# Replacements in an antibody Fv against a bacterial nucleotidyl transferase domain protein

The starting design is an antibody Fv that sits against a helical face and an adjoining loop of its target, a bacterial polymerase nucleotidyl transferase domain-containing protein. Nothing here is measured in a lab: the structures are predicted, and each effect is judged from the modelled interface.

Target sequence: MNKSEIIEILKTLKPQYQQEGMNIVGLFGSFARGEEKSDSDVDIVYEIEKGKTFSMFKYLKYLADLEKSLQHKVDLVRAETIKTDLKPYIYKDMIYV

Starting design: VH: QVQLTESGPGLVAPSQSLSITCTVSGFSLKDHSLHWVRQPPGKGLEWLVVIWRSGSKDYNSALKSRLSISKDNSKSQVFLKMNSLQTDDTAMYYCARGPALQYWGQGTTLTVSS VL: DIELTQSPATLSVTPGDSVSLSCRASQSVGKKLHWYQQKSHESPRLLIKYAKILASGIPSRFSGSGSGTDFTLSINSVETEDFGMYFCQQDYSDDETFGGGTKLEIK

Computed backbone of the complex, before any changes:
């Protein structure tokens, strides 16, 4: 599965996650750069809607759902918690969903 | 190019067990899930089981007690077993690569008859 | 398990007609609903994935819509090659299911 296919699936699934307070922001990392290997994670930035809670149970549920849909290990990174020194590396090549 | 090929016994007596193999090429079973789907003659599609890339499995709940699936990544093979066959298990058996079953084999026919 | 009900069971049309096929789920499947075509003596062919994404190599006269429990496959200006069976499938639950199918036949 390449980055174009991943992005199309993420765009399609985004509204159903958004209904529960999880907003998929974008794809970053090796898939976004077209440098993925067979064991590469799909790196995704997400954010939580203001005023919503996002339990560990919901996190694990959506992680598992994304991993099945994309057939790759997924690394979900919460936008609000990205360290300042990492932001240039994460956002530099990011493809917004 | 992605290819899937099913192979099986063709004809089996009632109460016996089915064993069929899906041999894949053009991709690695480490990276993709594989599904089994059957179709009785003149009828619709029935999903049976998936083996995920991790080796975890999910089953059609109505058939779970009779189904077994395993794989050998190094041989690029997935194995389906079904116990206690009956005549209504007569069908075309397909393997297919998920998610959203983009790639299908041509199928292998199983006839369960005395 | 999640039951998928396809309607109508049979749809008789003339080439050039536009048609819609329905798939209804017994509970929400979000967008995890896929559409397949099957012609006589062939393996199924993926048409639409995730309710609306056209699969590779599928003509643009095919389109999908819906979410949750109600889904539609549309064929704009049916061609003679389009006659056959159409199935919906959900993979939202761990117990995946197909609908019973709609037969598209020449009038």
């Amino acid at each position: 599965m390449n980055k174009s296919e991943i992005i199309e699936i993420l765009k399609t699934l985004k509204p159903q996650y958004q209904q529960e307070g999880m907003n998929i922001v974008g794809l970053f990392g090796s898939f976004a750069r077209g440098e993925e290997k067979s064991d590469s994670d799909v790196d995704i930035v997400y954010e939580i809607e203001k005023g919503k809670t996002f339990s560990m149970f919901k996190y694990l549920k959506y992680l598992a759902d994304l991993e099945k849909s994309l057939q790759h290990k997924v690394d979900l990174v919460r936008a609000e918690t990205i360290k300042t020194d990492l932001k240039p590396y994460i956002y530099k090549d990011m493809i917004y969903v | 190019q992605v290819q899937l090929t099913e192979s099986g016994p063709g004809l089996v007596a009632p109460s016996q067990s089915l064993s069929i193999t899906c041999t894949v090429s053009g991709f690695s079973l480490k990276d993709h899930s594989l599904h089994w789907v059957r179709q009785p003659p003149g009828k619709g599609l029935e999903w049976l089981v998936v083996i995920w890339r991790s080796g975890s499995k999910d089953y059609n709940s109505a058939l779970k007690s009779r189904l077994s699936i395993s794989k050998d990544n190094s041989k690029s093979q997935v194995f389906l077993k079904m116990n206690s066959l009956q005549t209504d298990d007569t069908a075309m058996y397909y393997c297919a690569r998920g998610p959203a079953l983009q790639y299908w084999g041509q199928g292998t026919t199983l006839t369960v008859s005395s | 398990d999640i039951e998928l009900t396809q309607s109508p069971a049979t749809l008789s049309v003339t080439p050039g007609d536009s048609v819609s096929l329905s798939c209804r789920a017994s509970q929400s499947v979000g967008k995890k609903l896929h559409w397949y075509q099957q012609k006589s003596h062939e393996s199924p062919r993926l048409l639409i994935k995730y309710a609306k994404i056209l699969a590779s190599g599928i003509p643009s006269r095919f389109s999908g819509s819906g979410s949750g429990t109600d889904f539609t496959l549309s064929i704009n200006s049916v061609e003679t090659e389009d006659f056959g069976m159409y199935f919906c499938q959900q993979d939202y639950s761990d117990d995946e299911t197909f609908g019973g199918g709609t037969k598209l036949e020449i009038k």

Numbering runs sequentially along each chain, without an antibody numbering scheme. The light chain's CDR-L1 and CDR-L2 cover target Glu8, Ile9, Thr12, Leu13 and Gln16, and also reach Asp65 and Ser69. The heavy chain meets target Lys68, Ser69 and the loop residues Gln71 and His72. Heavy Asp58 and light Asp94 both form salt bridges with target Lys68. Each trial makes one replacement in the baseline, meaning the best design so far.

## Trial 1: light lysine 52 to tyrosine

Light Lys52, in CDR-L2, rests against target Thr12. With tyrosine there, the Fv is far less likely to bind, by the model, and the baseline stands. The complex cannot be placed reliably, so there are no new contacts to read. A rigid, neutral ring may be a poor substitute for a flexible, positive chain here.

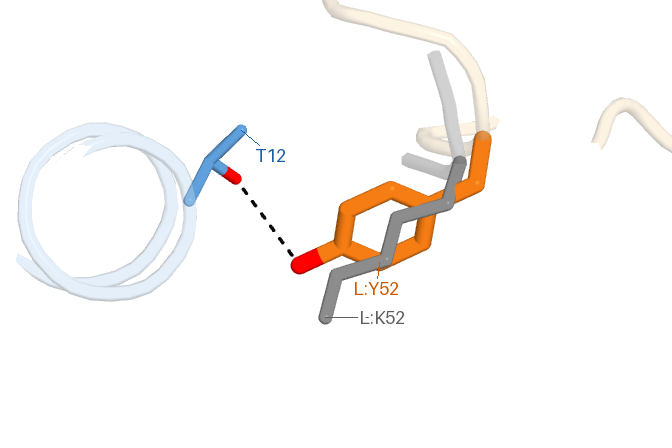
Light lysine 52 to tyrosine beside target Thr12, with the old side chain gray, the new one orange and target residues blue. Only one of the repeated predictions is pictured each time, with dashes for its possible hydrogen bonds; the discussion ignores those that don't recur across predictions.

## Trial 2: light tyrosine 92 to glutamine

Light Tyr92, in CDR-L3, has no consistent contact with the target. Glutamine is expected to help and joins the baseline. It hydrogen-bonds to target Gln16, and this pairing of amides plausibly explains the gain. The design advances despite losing the light Asp94 salt bridge and two hydrogen bonds, from heavy Ser33 to target Gln71 and from light Lys32 to target Ser69.

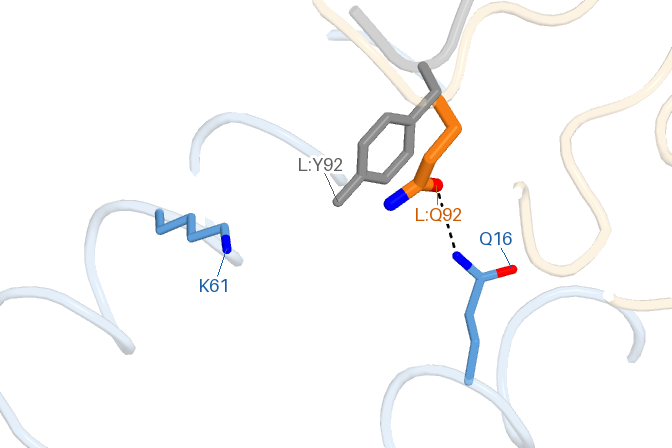
Light tyrosine 92 to glutamine, with target Gln16 and Lys61.

## Trial 3: heavy tryptophan 52 to arginine

Heavy Trp52, in CDR-H2, lies against target Lys68. Arginine comes out behind in the prediction and is dropped. It puts a positive charge near the lysine, probably trading useful packing for repulsion. The backbone hydrogen bond to target Gln71 also moves from heavy Ser33 to heavy Gly98, and light Tyr50 gains packing against target Ser69.

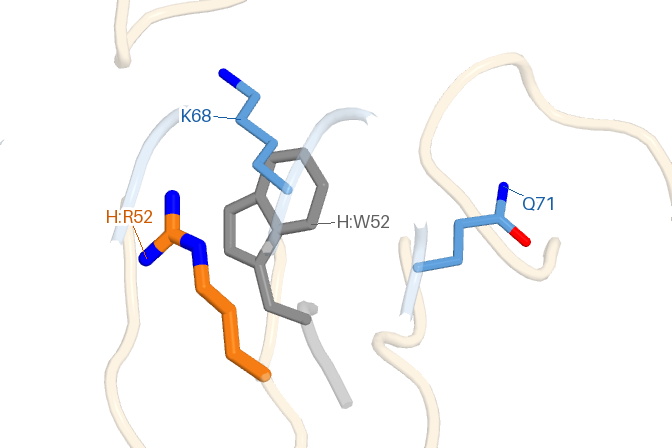
Heavy tryptophan 52 to arginine, with target Lys68 and Gln71.

## Trial 4: light isoleucine 53 to leucine

Light Ile53, in CDR-L2, touches target Glu8 and Ile9. Leucine leaves the prediction about level, so isoleucine stays. The new side chain meets the same two residues, suggesting that either branching pattern fits at this size.

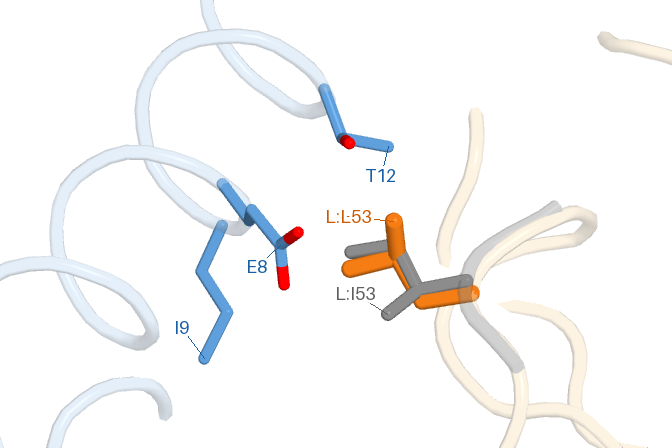
Light isoleucine 53 to leucine, with target Glu8, Ile9 and Thr12.

## Trial 5: heavy proline 99 to alanine

Heavy Pro99, in CDR-H3, contacts target Ser69 and Gln71. The alanine version comes out ahead in the prediction and becomes the baseline. Ala99 keeps only the Ser69 contact, and heavy Arg53 loses its contact with target His72. These losses don't explain a gain, though removing proline's ring may let the loop settle more comfortably.

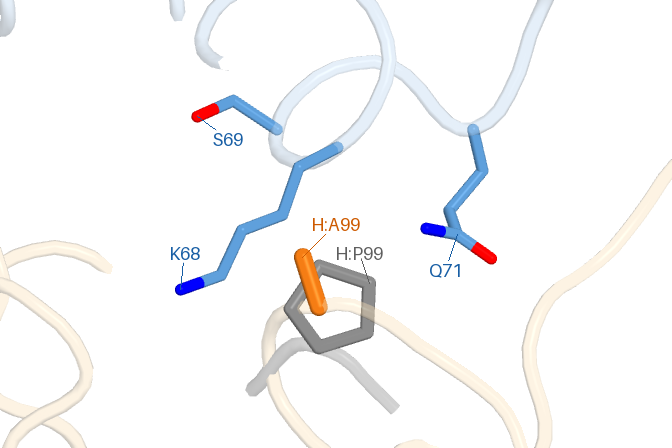
Heavy proline 99 to alanine, with target Lys68, Ser69 and Gln71.

## Trial 6: light serine 93 to glutamine

Light Ser93, in CDR-L3, makes no lasting target contact. The model sees little difference with glutamine, and serine is kept. The longer polar side chain finds no partner on the target either.

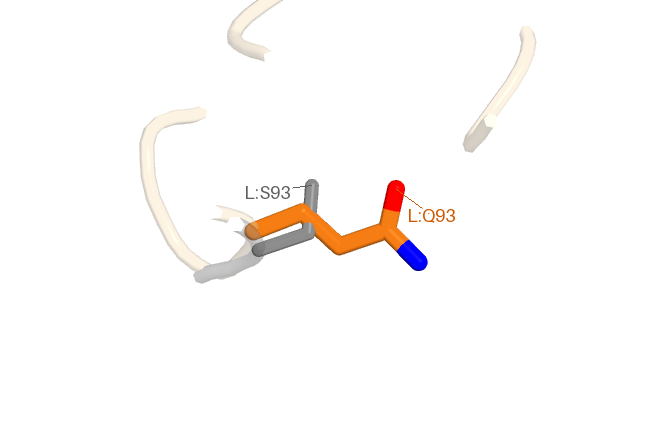
Light serine 93 to glutamine, with no target residue close enough to draw.

## Trial 7: light serine 93 to leucine

The same unengaged serine now becomes leucine. This replacement is expected to hurt and is set aside. Leucine also stays clear of the target, while light Asp94 regains its salt bridge with target Lys68. The contacts don't account for the decline; perhaps this spot tolerates polar groups better than greasy ones.

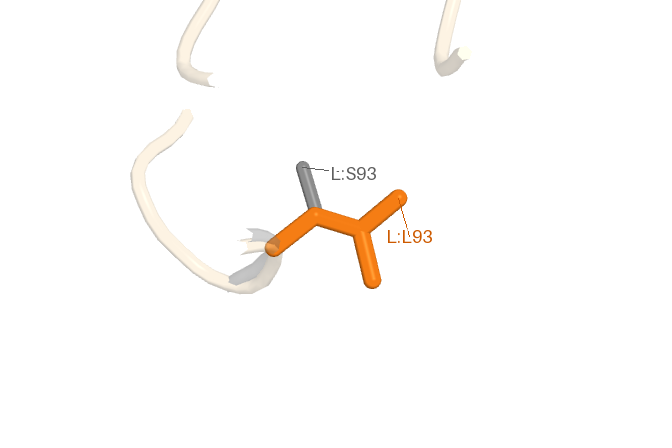
Light serine 93 to leucine, with no target residue within drawing range.

## Trial 8: light tyrosine 50 to tryptophan

Light Tyr50, in CDR-L2, nestles against target Ile9 and Leu13 and hydrogen-bonds to the backbone of target Ser69. Tryptophan falls far behind in the prediction, so tyrosine remains. No trustworthy arrangement of the complex emerges. Tryptophan is bulkier and lacks the hydroxyl, and either difference could spoil the fit.

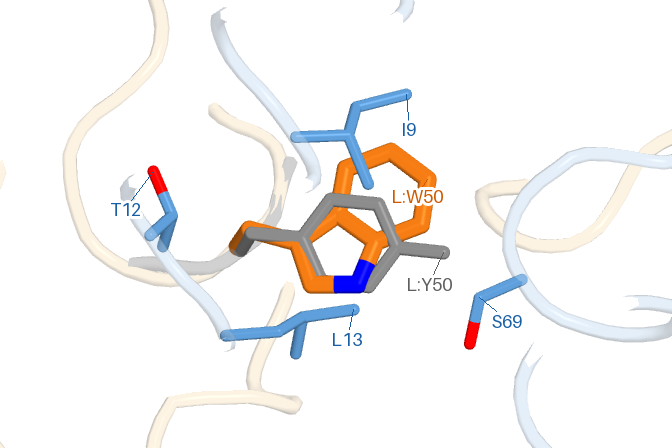
Light tyrosine 50 to tryptophan, with target Ile9, Thr12, Leu13 and Ser69.

## Trial 9: heavy glycine 98 to alanine

Heavy Gly98, in CDR-H3, only grazes target Gln71. Alanine makes binding less likely, by the model, and is not kept. It still just brushes Gln71, although neighbouring heavy Ala99 picks up a contact there. The cause is unclear from the contacts, but the loop may need glycine's backbone freedom.

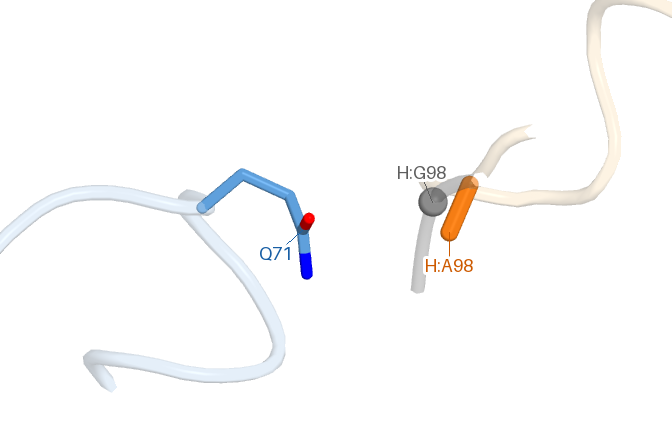
Heavy glycine 98 to alanine, with target Gln71.

## Trial 10: light aspartate 91 to threonine

Light Asp91, in CDR-L3, has no regular partner on the target. Threonine is expected to help, and the baseline takes it on. It makes no stable target contact either, so any benefit is presumably indirect, perhaps from removing a charge that is awkwardly placed within the Fv.

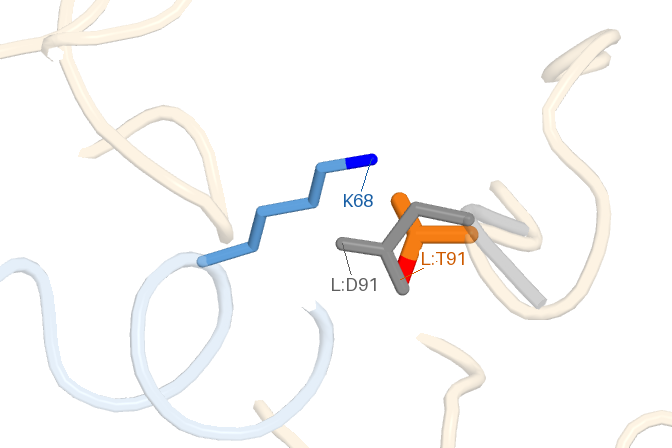
Light aspartate 91 to threonine, with target Lys68.

## Trial 11: light lysine 52 to arginine

Light Lys52 still leans on target Thr12. Arginine comes out roughly even in the prediction, leaving lysine in place. It forms a salt bridge with target Glu8 and a hydrogen bond to Thr12, yet these bring no clear advantage. Together with the tyrosine trial, this suggests that the position prefers a long, positive side chain.

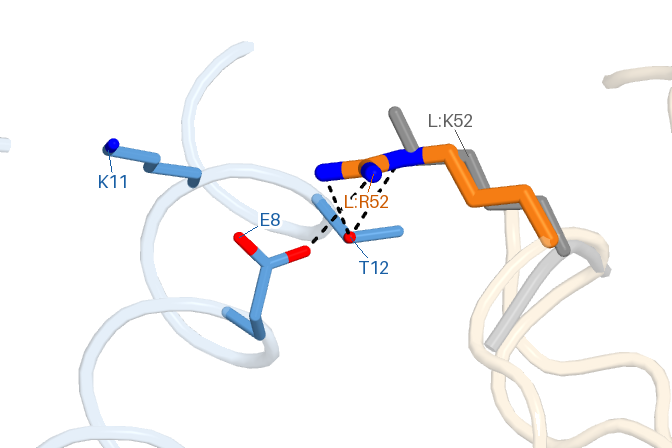
Light lysine 52 to arginine, with target Glu8, Lys11 and Thr12.

## Trial 12: light tyrosine 50 to valine

Valine replaces the tyrosine that spans target Ile9, Leu13 and the Ser69 backbone. The Fv becomes far less likely to bind, by the model, and the baseline holds. Its position on the target is left uncertain. Valine is hydrophobic, but probably too short to fill the space, and its side chain cannot hydrogen-bond.

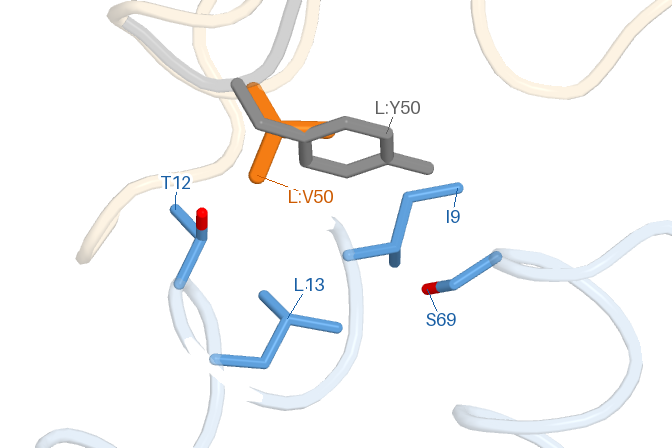
Light tyrosine 50 to valine, with target Ile9, Thr12, Leu13 and Ser69.

## Trial 13: light tyrosine 50 to aspartate

Aspartate takes the place of that same ring and hydroxyl. It is expected to hurt badly and is discarded. Again the model finds no dependable complex, and a short, charged group seems ill suited to target Ile9 and Leu13. All three substitutes point to a need for tyrosine's combination of shape and hydrogen bonding.

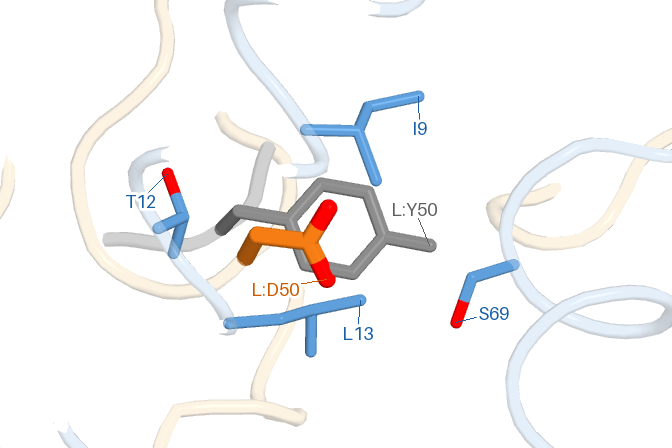
Light tyrosine 50 to aspartate, with target Ile9, Thr12, Leu13 and Ser69.

## Trial 14: heavy aspartate 31 to isoleucine

Heavy Asp31, in CDR-H1, makes glancing contact with target Gln71. Isoleucine is predicted to make little difference, so aspartate stays. The new side chain reaches target Ser38 and Asp39, but these polar residues probably offer a hydrophobic group little reward.

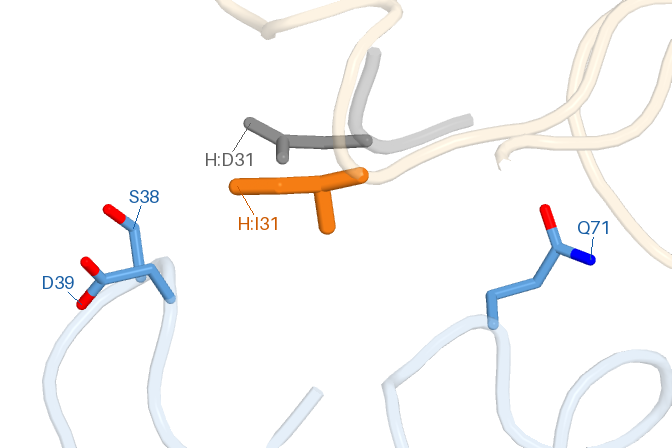
Heavy aspartate 31 to isoleucine, with target Ser38, Asp39 and Gln71.

## Trial 15: light lysine 32 to tyrosine

Light Lys32, in CDR-L1, lies along target Leu13 and forms a salt bridge with target Asp65. The prediction puts tyrosine far behind, and lysine is retained. No credible docking remains to inspect. Lysine offers a hydrocarbon stem for the leucine and a positive tip for the aspartate, a pairing that tyrosine likely cannot reproduce.

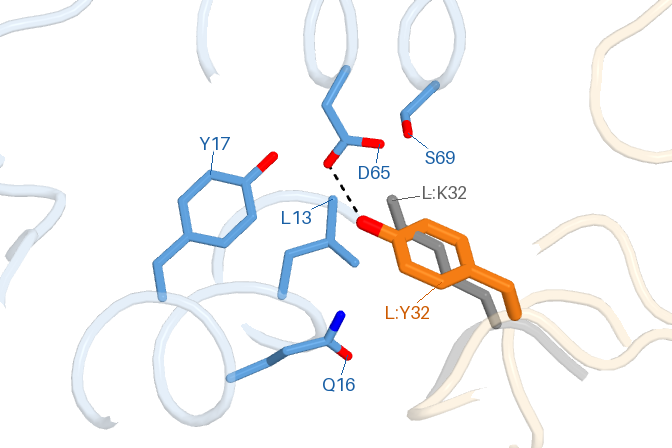
Light lysine 32 to tyrosine, with target Leu13, Gln16, Tyr17, Asp65 and Ser69.

## Trial 16: light isoleucine 53 to phenylalanine

Light Ile53 still sits against target Glu8 and Ile9. Phenylalanine is expected to hurt severely and goes no further. The model cannot settle on a placement for the Fv. Since leucine is tolerated, the ring's size or flat shape is the likely problem.

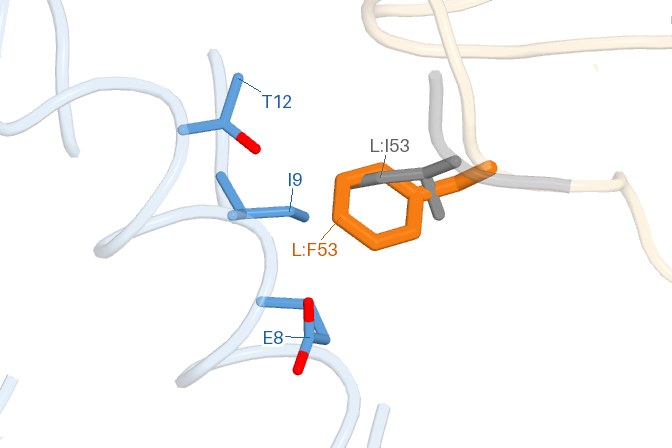
Light isoleucine 53 to phenylalanine, with target Glu8, Ile9 and Thr12.

## Trial 17: light glycine 30 to valine

Light Gly30, in CDR-L1, skims target Gln16. Valine comes out behind in the prediction, so glycine remains. Val30 presses against Gln16, while light Lys31 loses its backbone hydrogen bond to that residue. The added bulk seems to displace a more useful interaction.

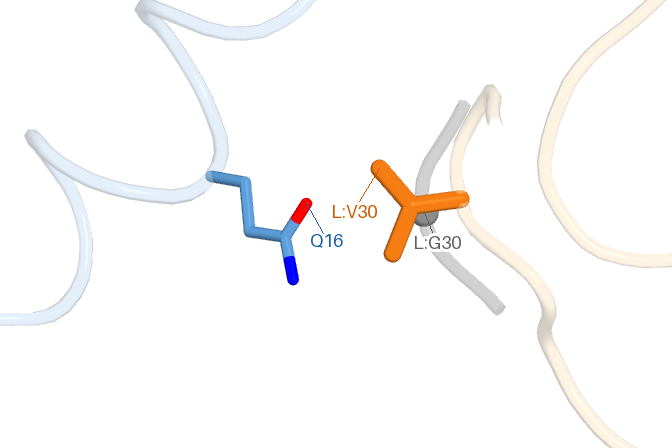
Light glycine 30 to valine, with target Gln16.

## Trial 18: light lysine 31 to alanine

Light Lys31, in CDR-L1, touches target Thr12 and hydrogen-bonds through its backbone to target Gln16. With alanine, the Fv is more likely to bind, by the model, and the replacement enters the baseline. Both contacts survive, so they don't explain the gain. Alanine may simply provide them without a long, charged chain to accommodate.

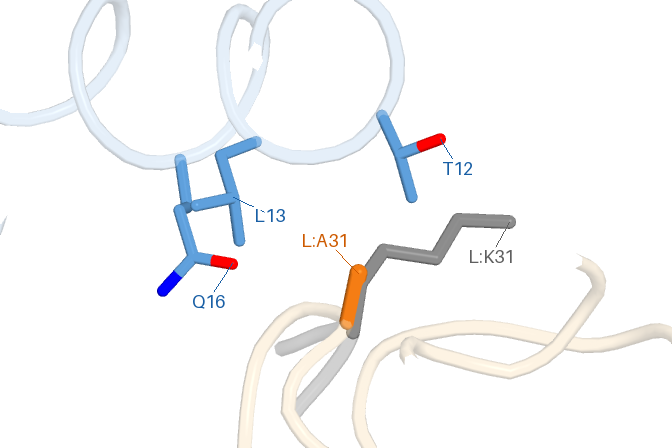
Light lysine 31 to alanine, with target Thr12, Leu13 and Gln16.

## The resulting design

The best design combines heavy proline 99 to alanine with light lysine 31 to alanine, aspartate 91 to threonine and tyrosine 92 to glutamine. It comes out far ahead of the start in the prediction, with a confidently modelled interface.

Final design: VH: QVQLTESGPGLVAPSQSLSITCTVSGFSLKDHSLHWVRQPPGKGLEWLVVIWRSGSKDYNSALKSRLSISKDNSKSQVFLKMNSLQTDDTAMYYCARGAALQYWGQGTTLTVSS VL: DIELTQSPATLSVTPGDSVSLSCRASQSVGAKLHWYQQKSHESPRLLIKYAKILASGIPSRFSGSGSGTDFTLSINSVETEDFGMYFCQQTQSDDETFGGGTKLEIK

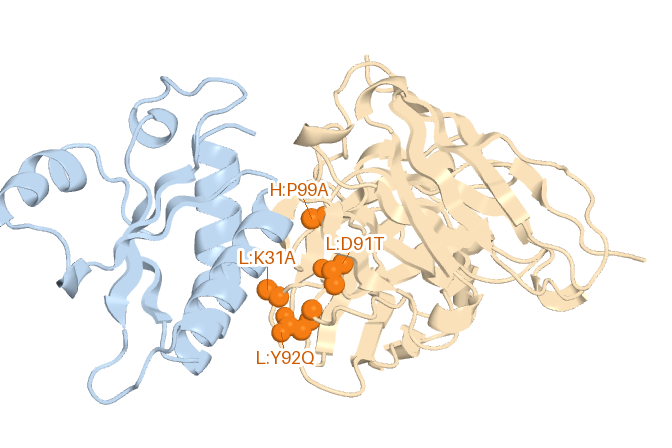
The whole final complex, with the target pale blue, the binder pale orange and side chains that differ from the start as orange spheres.

## What this target wants from a binder

The predictions favor a closely fitted light chain. They call for tyrosine at 50 against target Ile9, Leu13 and the Ser69 backbone, and lysine at 32 to reach target Asp65. Light 52 suits lysine or arginine, and light 53 isoleucine or leucine. Around target Gln16, they favor light Gln92 as a hydrogen-bond partner, with small residues at light 30 and 31 and the backbone bond from 31 intact. Threonine is preferred to aspartate at light 91.

On the heavy chain, the favored design flanks target Lys68 with Trp52 for packing and Asp58 for charge. Ser33 hydrogen-bonds to target Gln71, Arg53 covers Gln71 and His72, and Gly98 and Ala99 keep the nearby CDR-H3 side chains small. Ser33, Arg53 and Asp58 are never varied, so their importance is inferred from contacts alone.

The predictions discourage new aromatic rings at light 32, 52 and 53, a positive charge facing target Lys68, larger residues at either tested glycine, and leucine at light 93. Extra contacts alone do not reliably improve predicted binding, and some favored replacements add none.